# Side-chain changes in an antibody Fv against a Sphingobacterium protein

The binder covers a mostly helical surface, rich in charged side chains, and an adjoining loop of a colicin D immunity protein domain-containing protein from Sphingobacterium. All structures, and all gains and losses in binding, are computed estimates rather than measurements.

Target sequence, possibly one domain of the protein: MVDLKKVQEDYLLLLQLVQSEMAMNTSVESLFNYLKSKEGHFTHFDQNFNSKDLLEFIRTVNRYADEFLFSDQNNAQIRKLMNSIYENLG

Starting Fv: VH: EVQLVESGGGLVKPGGSLKLSCAASGFIFGDYIMSWVRQSPEKRLEWVATIDDEDGSTYYPDSVKGRFTISRDNAKNTLYLQMSSLRSDDTAIYYCTRDFYISKAFAYWGQGTILTVSS VL: DIVVTQSPKFMSTSAGDRVSITCKARQDISNSLNWYQQKPGQSPKLLIYRASTRRTGVPDRFTGSGSGTDFTLTISSVQSEDVADYFCQQSYSYPFTFGAGTKLELK

The predicted pose of the binder on its target:
């Protein structure tokens, strides 16, 4: 059973943390823009919801994150949120 | 931790066949692009095959196209390279890599397995 | 195929020196140029990708620069552990291709 409220909460916090990382590392902007492109899908779980599409999206985010350096302050939480979303959608 | 361990190398005569394996651990295997890169005795590096993560698309340079086939078994966390019609200039150390998604850089490398093609 | 030409082939230097290795692509490859280090008896390892991004754990003395066709790897103060072969590689388009390598030695 997918906990959609948890997924939404984790996604919104992830987006906020990645946005704050852009101030310290502008190369993170491409990751932020990619995350942002799906914001509507995470904020509206209507009858057209498809968790498989969001699972594919978060797999791509995890692969993107493989290449980015996050600050020591946020790195662990960013990784935890990505994994939490992935596990709840899968 | 990401680990890649190649095996299956050996001595083969020209025209022969051999299948290499790469056992992977420490990551969700099916989510990543993976490649084979070889290094000749003269230390020249050559990319030889890539397999995409989800759709299984494969890519090869002309030097091996038609003779080499990259494949993977996500249930066994294993990447393969099937080689046929082997030539002496296929002699090399063969490395398995896990690649970065955006840059396509070869980010993680195994220790390699040695193929020698000789009469 | 996009040929990348790496120079010099050999470099002999003293510890503490600044050294530069160049890589020239036949055509514009934007920032899709990666650098690898291979120490004796080891597998290659990724140092720098997308021309200038250092891999986690790579010391600050390694710097990648350039875009388009001309790229440089600079080691600002060579250490004894930097004795290795260095390779550039374009990942702009298949087939991905490597430079011929640069052997760095200490005097």
């Amino acid at each position: 059973m997918v906990d959609l409220k948890k997924v939404q909460e984790d996604y919104l916090l992830l987006l906020q943390l990645v946005q704050s990382e852009m101030a310290m590392n502008t190369s993170v902007e491409s990751l932020f823009n990619y995350l942002k492109s799906k914001e509507g899908h995470f904020t509206h779980f209507d009858q057209n919801f498809n968790s498989k599409d969001l699972l594919e999206f978060i797999r791509t985010v995890n692969r993107y994150a493989d290449e980015f350096l996050f600050s020591d302050q946020n790195n662990a939480q960013i990784r935890k949120l990505m994994n939490s979303i992935y596990e709840n959608l899968g | 931790e990401v680990q890649l361990v190649e095996s299956g190398g050996g001595l083969v005569k020209p025209g022969g066949s051999l299948k290499l394996s790469c056992a992977a651990s420490g990551f969700i295997f099916g989510d990543y692009i993976m490649s084979w890169v070889r290094q000749s005795p003269e230390k020249r590096l050559e990319w030889v095959a890539t397999i995409d993560d989800e759709d299984g698309s494969t890519y090869y340079p002309d030097s091996v196209k038609g003779r080499f086939t990259i494949s993977r078994d996500n249930a066994k966390n294993t990447l393969y390279l099937q080689m046929s019609s082997l030539r002496s200039d296929d002699t090399a150390i063969y490395y398995c890599t896990r690649d970065f998604y955006i840059s396509k850089a070869f980010a993680y490398w195994g220790q390699g397995t040695i193929l020698t093609v000789s009469s | 195929d996009i040929v990348v030409t790496q120079s010099p082939k050999f470099m002999s230097t003293s510890a503490g020196d600044r050294v530069s290795i160049t890589c020239k692509a036949r055509q514009d490859i934007s920032n899709s140029l990666n650098w690898y280090q291979q120490k004796p008896g080891q597998s290659p390892k990724l140092l720098i990708y997308r021309a200038s991004t250092r891999r986690t754990g790579v010391p600050d003395r390694f710097t990648g620069s350039g875009s388009g066709t001309d790229f440089t790897l600079t080691i600002s103060s060579v250490q004894s552990e930097d004795v290795a072969d260095y390779f550039c590689q374009q990942s702009y388009s298949y087939p991905f291709t490597f430079g011929a390598g640069t052997k760095l030695e200490l005097k």

Numbering is sequential along each chain. Binder residues are labelled VH or VL, and all other numbered residues belong to the target. The starting design is the first running best and has no reliably modelled pose.

## Trial 1: tryptophan in place of VH Tyr32, tyrosine in place of VH Ile102, glutamine in place of VL Arg55

Together, these changes are predicted to be strongly affinity-enhancing, and all are carried forward. A credible pose emerges. In CDR-H1, VH Trp32 lies against Asn62, Arg63 and Asp66. In CDR-H3, VH Tyr102 rests on Arg63, Tyr64 and Glu67, and its backbone hydrogen-bonds to Glu67. VL Gln55, in CDR-L2, only grazes Leu69. The broad rings plausibly suit the long side chains of the helix, but this trial cannot divide the credit.

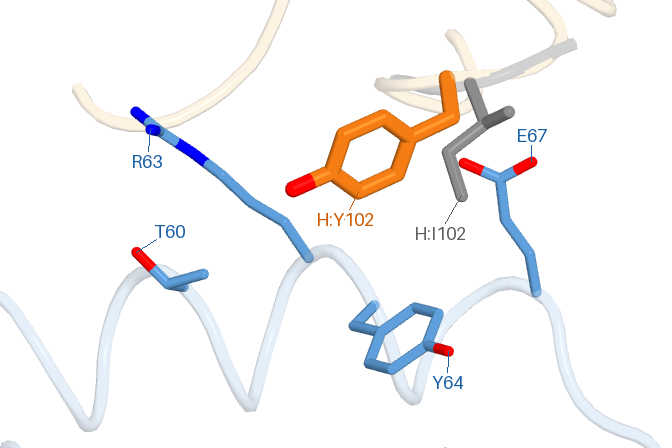
Tyrosine (new, orange) in place of VH Ile102 (old, gray) near target Thr60, Arg63, Tyr64 and Glu67 (blue), with the old binder laid onto the new pose. Here and below, any dashes link polar atoms that lie close in one sampled model; only those that persist from model to model count as bonds in the text.

## Trial 2: lysine in place of VH Ser103

In the lysine variant, predicted recognition of the target is far poorer than in the running best. VH Ser103, in CDR-H3, hydrogen-bonds to Glu67 through both backbone and side chain, whereas the variant has no dependable pose. Lysine's charge complements glutamate, so its length may be the difficulty. Serine stays.

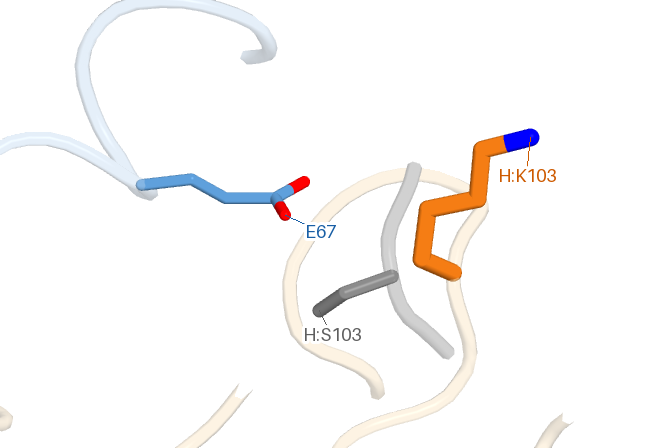
Lysine in place of VH Ser103 near Glu67, with the variant laid onto the earlier pose.

## Trial 3: phenylalanine in place of both VH Asp31 and VH Asp53

Computed scoring of this pair against the target places it far below the running best. VH Asp31, in CDR-H1, forms a salt bridge with Arg59 and hydrogen-bonds to Tyr86 and, through its backbone, to Arg63. VH Asp53, in CDR-H2, pairs with Arg63. The variant cannot be placed with confidence, probably because the arginines lose their acidic partners. Both aspartates are retained.

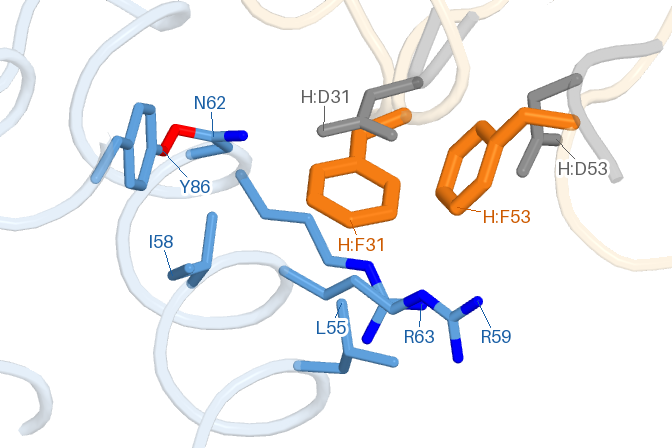
Phenylalanine in place of VH Asp31 and VH Asp53, with Arg59, Asn62, Arg63 and Tyr86.

## Trial 4: lysine in place of VH Arg98, phenylalanine in place of both VH Tyr101 and VH Tyr102

This CDR-H3 variant is predicted to bind much less strongly than the running best and is dropped. Beforehand, VH Arg98 forms a salt bridge with Asp66, and both tyrosines lie against Arg63 with their backbones bonded to Glu67. Afterwards, the pose is uncertain. Charge and rings are conserved, so arginine's geometry or the tyrosine hydroxyls may matter, although neither hydroxyl shows a hydrogen bond to the target.

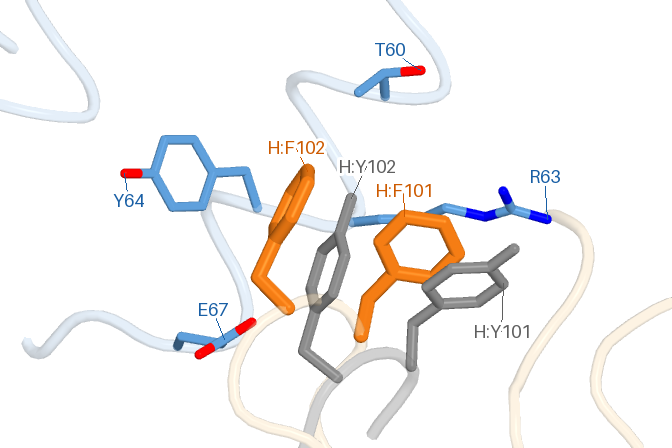
Phenylalanine in place of VH Tyr101 and VH Tyr102, with Thr60, Arg63, Tyr64 and Glu67.

## Trial 5: histidine in place of VH Phe100

The binder with histidine is a stronger predicted hit and becomes the running best. In CDR-H3, VH Phe100 contacts Asp66 and Glu67, while histidine contacts only Glu67. VH Ser103 also loses its side-chain hydrogen bond to Glu67. These losses do not explain the gain, but a polar ring may suit the acidic surroundings better than a hydrocarbon one.

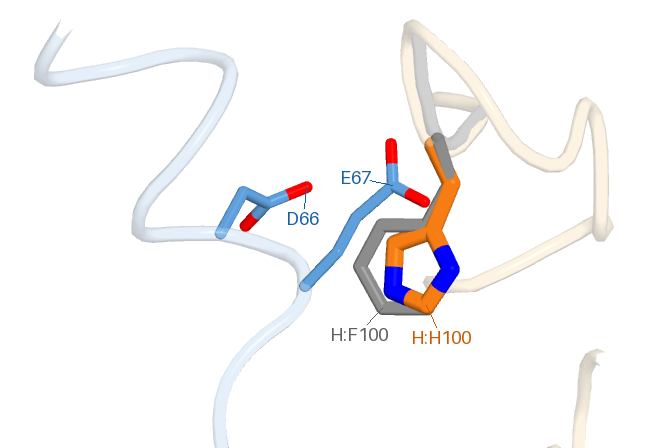
Histidine in place of VH Phe100, beside Asp66 and Glu67.

## Trial 6: glutamate in place of VH Trp32, histidine in place of VH Ser103, asparagine in place of VL Tyr49

After these changes, the binder is expected to hold the target far more loosely than the running best does. With no trustworthy pose, the modelled tryptophan packing and serine backbone bond are gone. So are the contacts of framework residue VL Tyr49, which leans on Glu67 and hydrogen-bonds to its backbone. Glutamate near Asp66 may be repelled, though any of the changes could be responsible. None is kept.

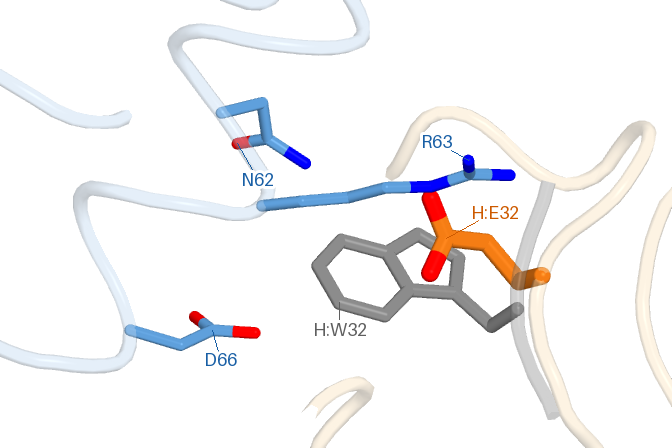
Glutamate in place of VH Trp32, with Asn62, Arg63 and Asp66.

## Trial 7: alanine in place of VH Ile28, asparagine in place of VH Asp31, tryptophan in place of VH Tyr101

This combination is predicted to be strongly affinity-reducing and is set aside. VH Ile28, in CDR-H1, sits against Tyr86, and alanine offers less surface. Asparagine lacks the charge that pairs with Arg59, and tryptophan may crowd Arg63. The variant's pose is too uncertain to distinguish these possibilities.

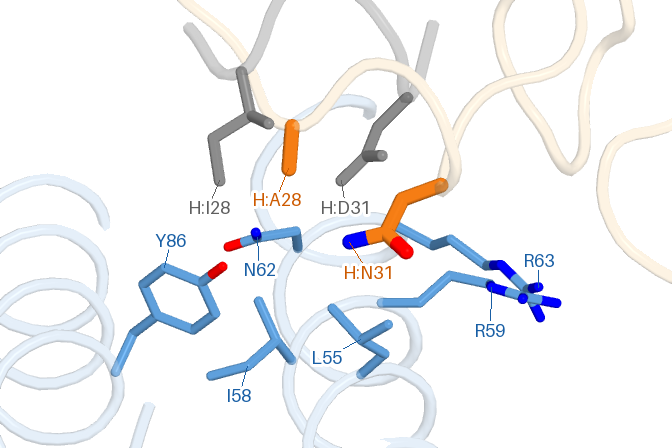
Asparagine in place of VH Asp31 and alanine in place of VH Ile28, with Arg59, Arg63 and Tyr86.

## Trial 8: serine in place of VH Ile28, tyrosine in place of VH Trp32, leucine in place of VH His100

Modelled recognition of the target is much poorer in this variant than in the running best, which stands. The changes shrink the side chains facing Tyr86 and the helix around Arg63, and put a hydrocarbon beside Glu67. No convincing pose remains, and the loss cannot be assigned to one position.

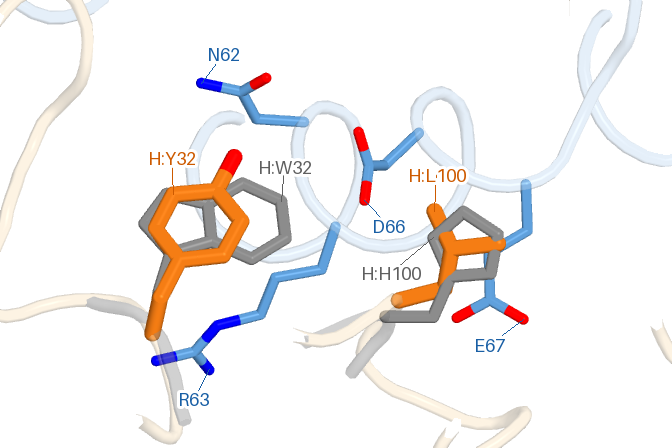
Tyrosine in place of VH Trp32 and leucine in place of VH His100, laid onto the earlier pose with Asn62, Arg63, Asp66 and Glu67.

## Trial 9: leucine in place of VH His100

Computed scoring places leucine alone far below the running best, so histidine stays. Leucine contacts Asp66 as well as Glu67, and the VH Ser103 side chain bonds to Glu67 again. This repeats the pattern seen with phenylalanine, which also trails histidine. Polarity here appears to matter more than added contact.

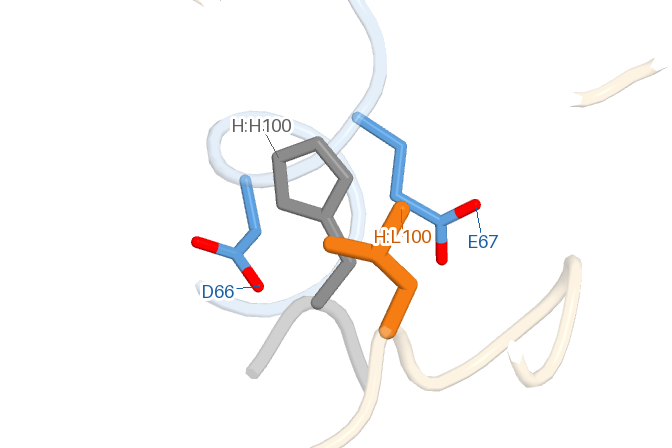
Leucine in place of VH His100, beside Asp66 and Glu67.

## Trial 10: isoleucine in place of VH Tyr102

This reversion is predicted to bind far less strongly than the running best and is discarded. Tyrosine spans Arg63, Tyr64 and Glu67, whereas isoleucine leaves the pose unresolved. The branched side chain presumably cannot cover the same surface, which supports a contribution from tyrosine in trial 1.

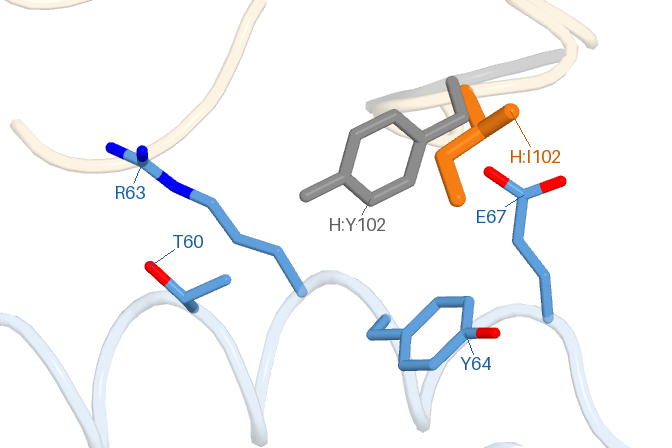
Isoleucine in place of VH Tyr102, with Thr60, Arg63, Tyr64 and Glu67.

## Trial 11: serine in place of VH Asp31

The binder with serine is a much weaker predicted hit than the running best. Serine still touches Arg59 but loses aspartate's salt bridge, its backbone bond to Arg63 and all contact with Tyr86. VH Trp32 also loses its packing on Arg63. Arg59 gains a salt bridge with VH Asp53 and a hydrogen bond with the VH Gly30 backbone, which apparently do not compensate. Aspartate is retained.

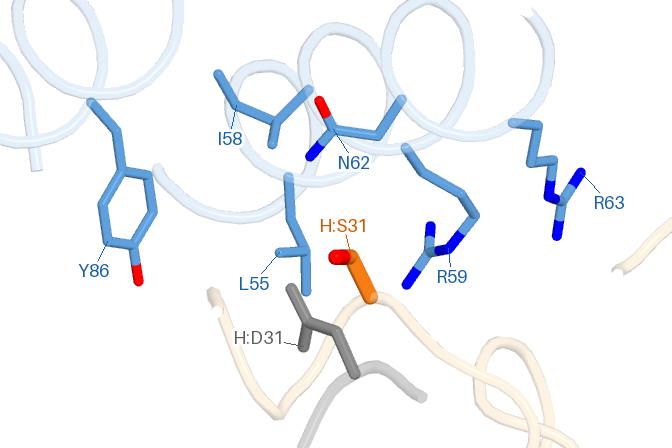
Serine in place of VH Asp31, with Arg59, Asn62, Arg63 and Tyr86.

## Trial 12: threonine in place of VH Arg98

With threonine, the binder's modelled hold on the target is far looser than that of the running best. Short and neutral, threonine cannot reproduce the salt bridge to Asp66, and no reliable pose is found. Arginine stays; the lysine variant in trial 4 hints that charge alone may not suffice, although it carries other changes.

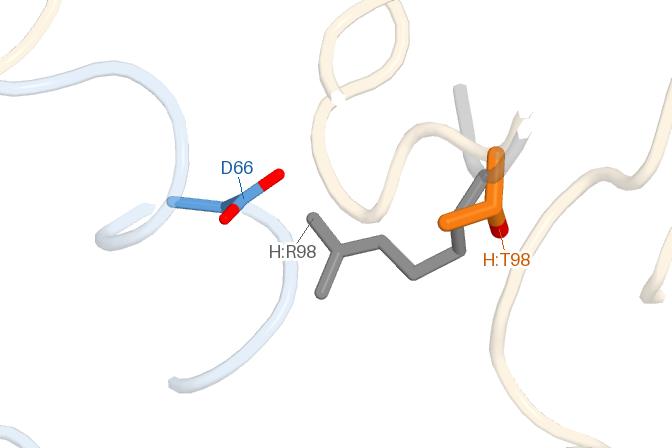
Threonine in place of VH Arg98 near Asp66, with the variant laid onto the earlier pose.

## Trial 13: glycine in place of VH Tyr101, glutamine in place of VH Tyr102, lysine in place of VL Tyr49

These changes are predicted to reduce affinity sharply and are not adopted. They remove the rings that rest on Arg63, Tyr64 and Glu67, and the variant has no well-defined pose. Lost packing is a plausible cause, and glycine may also loosen the CDR-H3 backbone that bonds to Glu67.

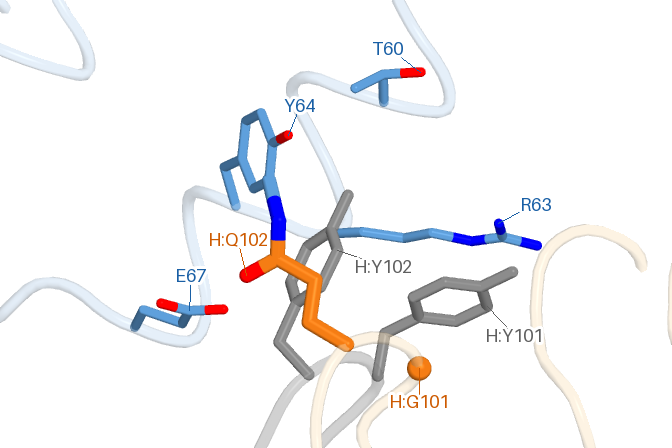
Glycine in place of VH Tyr101 and glutamine in place of VH Tyr102, with Thr60, Arg63, Tyr64 and Glu67.

## Trial 14: phenylalanine in place of VH Ile28, tyrosine in place of VL Thr56

Predicted recognition of the target improves over the running best, and both changes are carried forward. Where isoleucine meets only Tyr86, VH Phe28 also reaches Asn83 and Glu87. In CDR-L2, threonine merely brushes Phe68, Leu69, Asn75 and Arg79, whereas VL Tyr56 settles against Leu69, Asp72 and Asn75 and hydrogen-bonds to Asp72. The larger rings seem to extend the interface at its edges, although neither is tested alone.

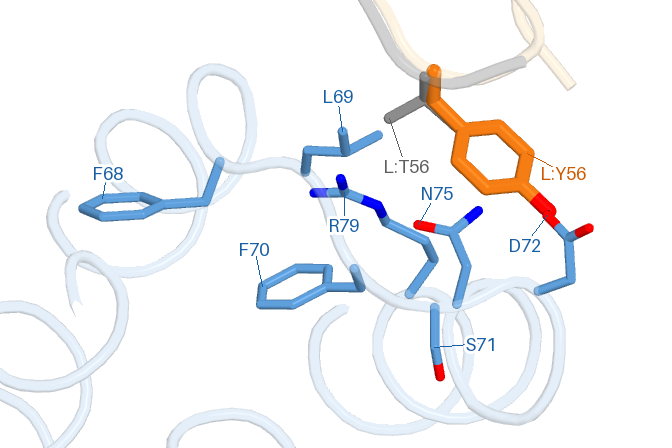
Tyrosine in place of VL Thr56, with Phe68, Leu69, Asp72, Asn75 and Arg79.

## Trial 15: threonine in place of VH Asp53, threonine in place of VL Tyr49, aspartate in place of VL Arg54

Computed scoring places this variant below the running best, and it is not kept. The salt bridge from VH Asp53 to Arg63 gives way to slight contact. VL Thr49 makes no persistent contact, and VL Asp54, in CDR-L2, only skims Leu69, against which arginine packs. Both VL Tyr49 and VL Arg50 lose their hydrogen bonds to the Glu67 backbone. A new bond from VH His100 to the Asp66 backbone seems insufficient to offset these losses.

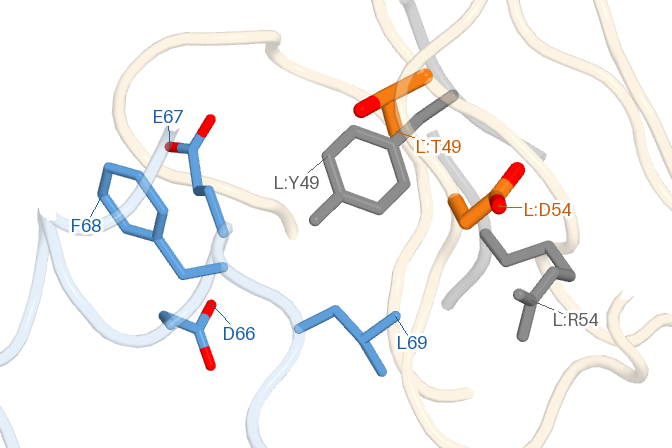
Threonine in place of VL Tyr49 and aspartate in place of VL Arg54, with Asp66, Glu67, Phe68 and Leu69.

## The resulting design

The overall best is the trial 14 design, which has a confidently modelled interface and is predicted to bind far better than the start. Its new residues are VH Phe28, Trp32, His100 and Tyr102, and VL Gln55 and Tyr56.

Final Fv: VH: EVQLVESGGGLVKPGGSLKLSCAASGFFFGDWIMSWVRQSPEKRLEWVATIDDEDGSTYYPDSVKGRFTISRDNAKNTLYLQMSSLRSDDTAIYYCTRDHYYSKAFAYWGQGTILTVSS VL: DIVVTQSPKFMSTSAGDRVSITCKARQDISNSLNWYQQKPGQSPKLLIYRASTRQYGVPDRFTGSGSGTDFTLTISSVQSEDVADYFCQQSYSYPFTFGAGTKLELK

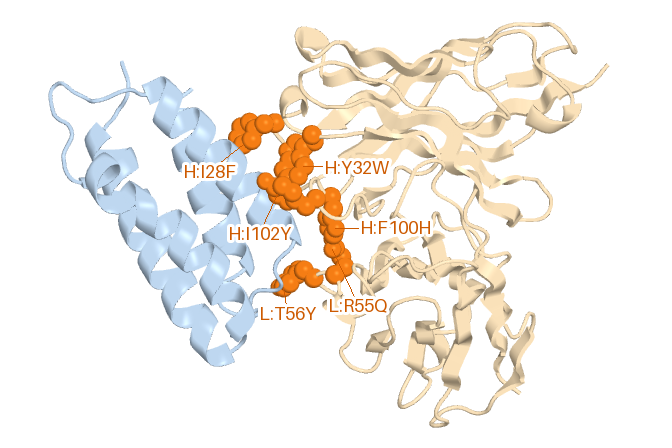
The final complex, with the target pale blue, the binder pale orange and the side chains that differ from the start as orange spheres.

## What the target wants from a binder

The predictions favor matched charges along the helix from Arg59 to Glu67. VH Asp31 and Glu54 pair with Arg59, VH Asp53 with Arg63, VH Arg98 with Asp66, and VL Arg50 with Glu67. Glu67 also draws hydrogen bonds from the CDR-H3 backbone and VL Tyr49, and its surroundings favor small VH Ser103 and polar VH His100.

Aromatic side chains supply much of the packing: VH Trp32, Tyr101 and Tyr102 around Arg63, VH Phe28 by Tyr86, and VL Tyr56 alongside VL Arg54 at the Leu69 loop. Single changes give the clearest support to VH Asp31, Arg98, His100, Tyr102 and Ser103, while the other preferences rest on grouped changes or modelled contacts. The predictions argue against neutralizing the salt bridges, stripping away the rings, placing a hydrocarbon side chain at VH position 100, or putting a long one at VH position 103.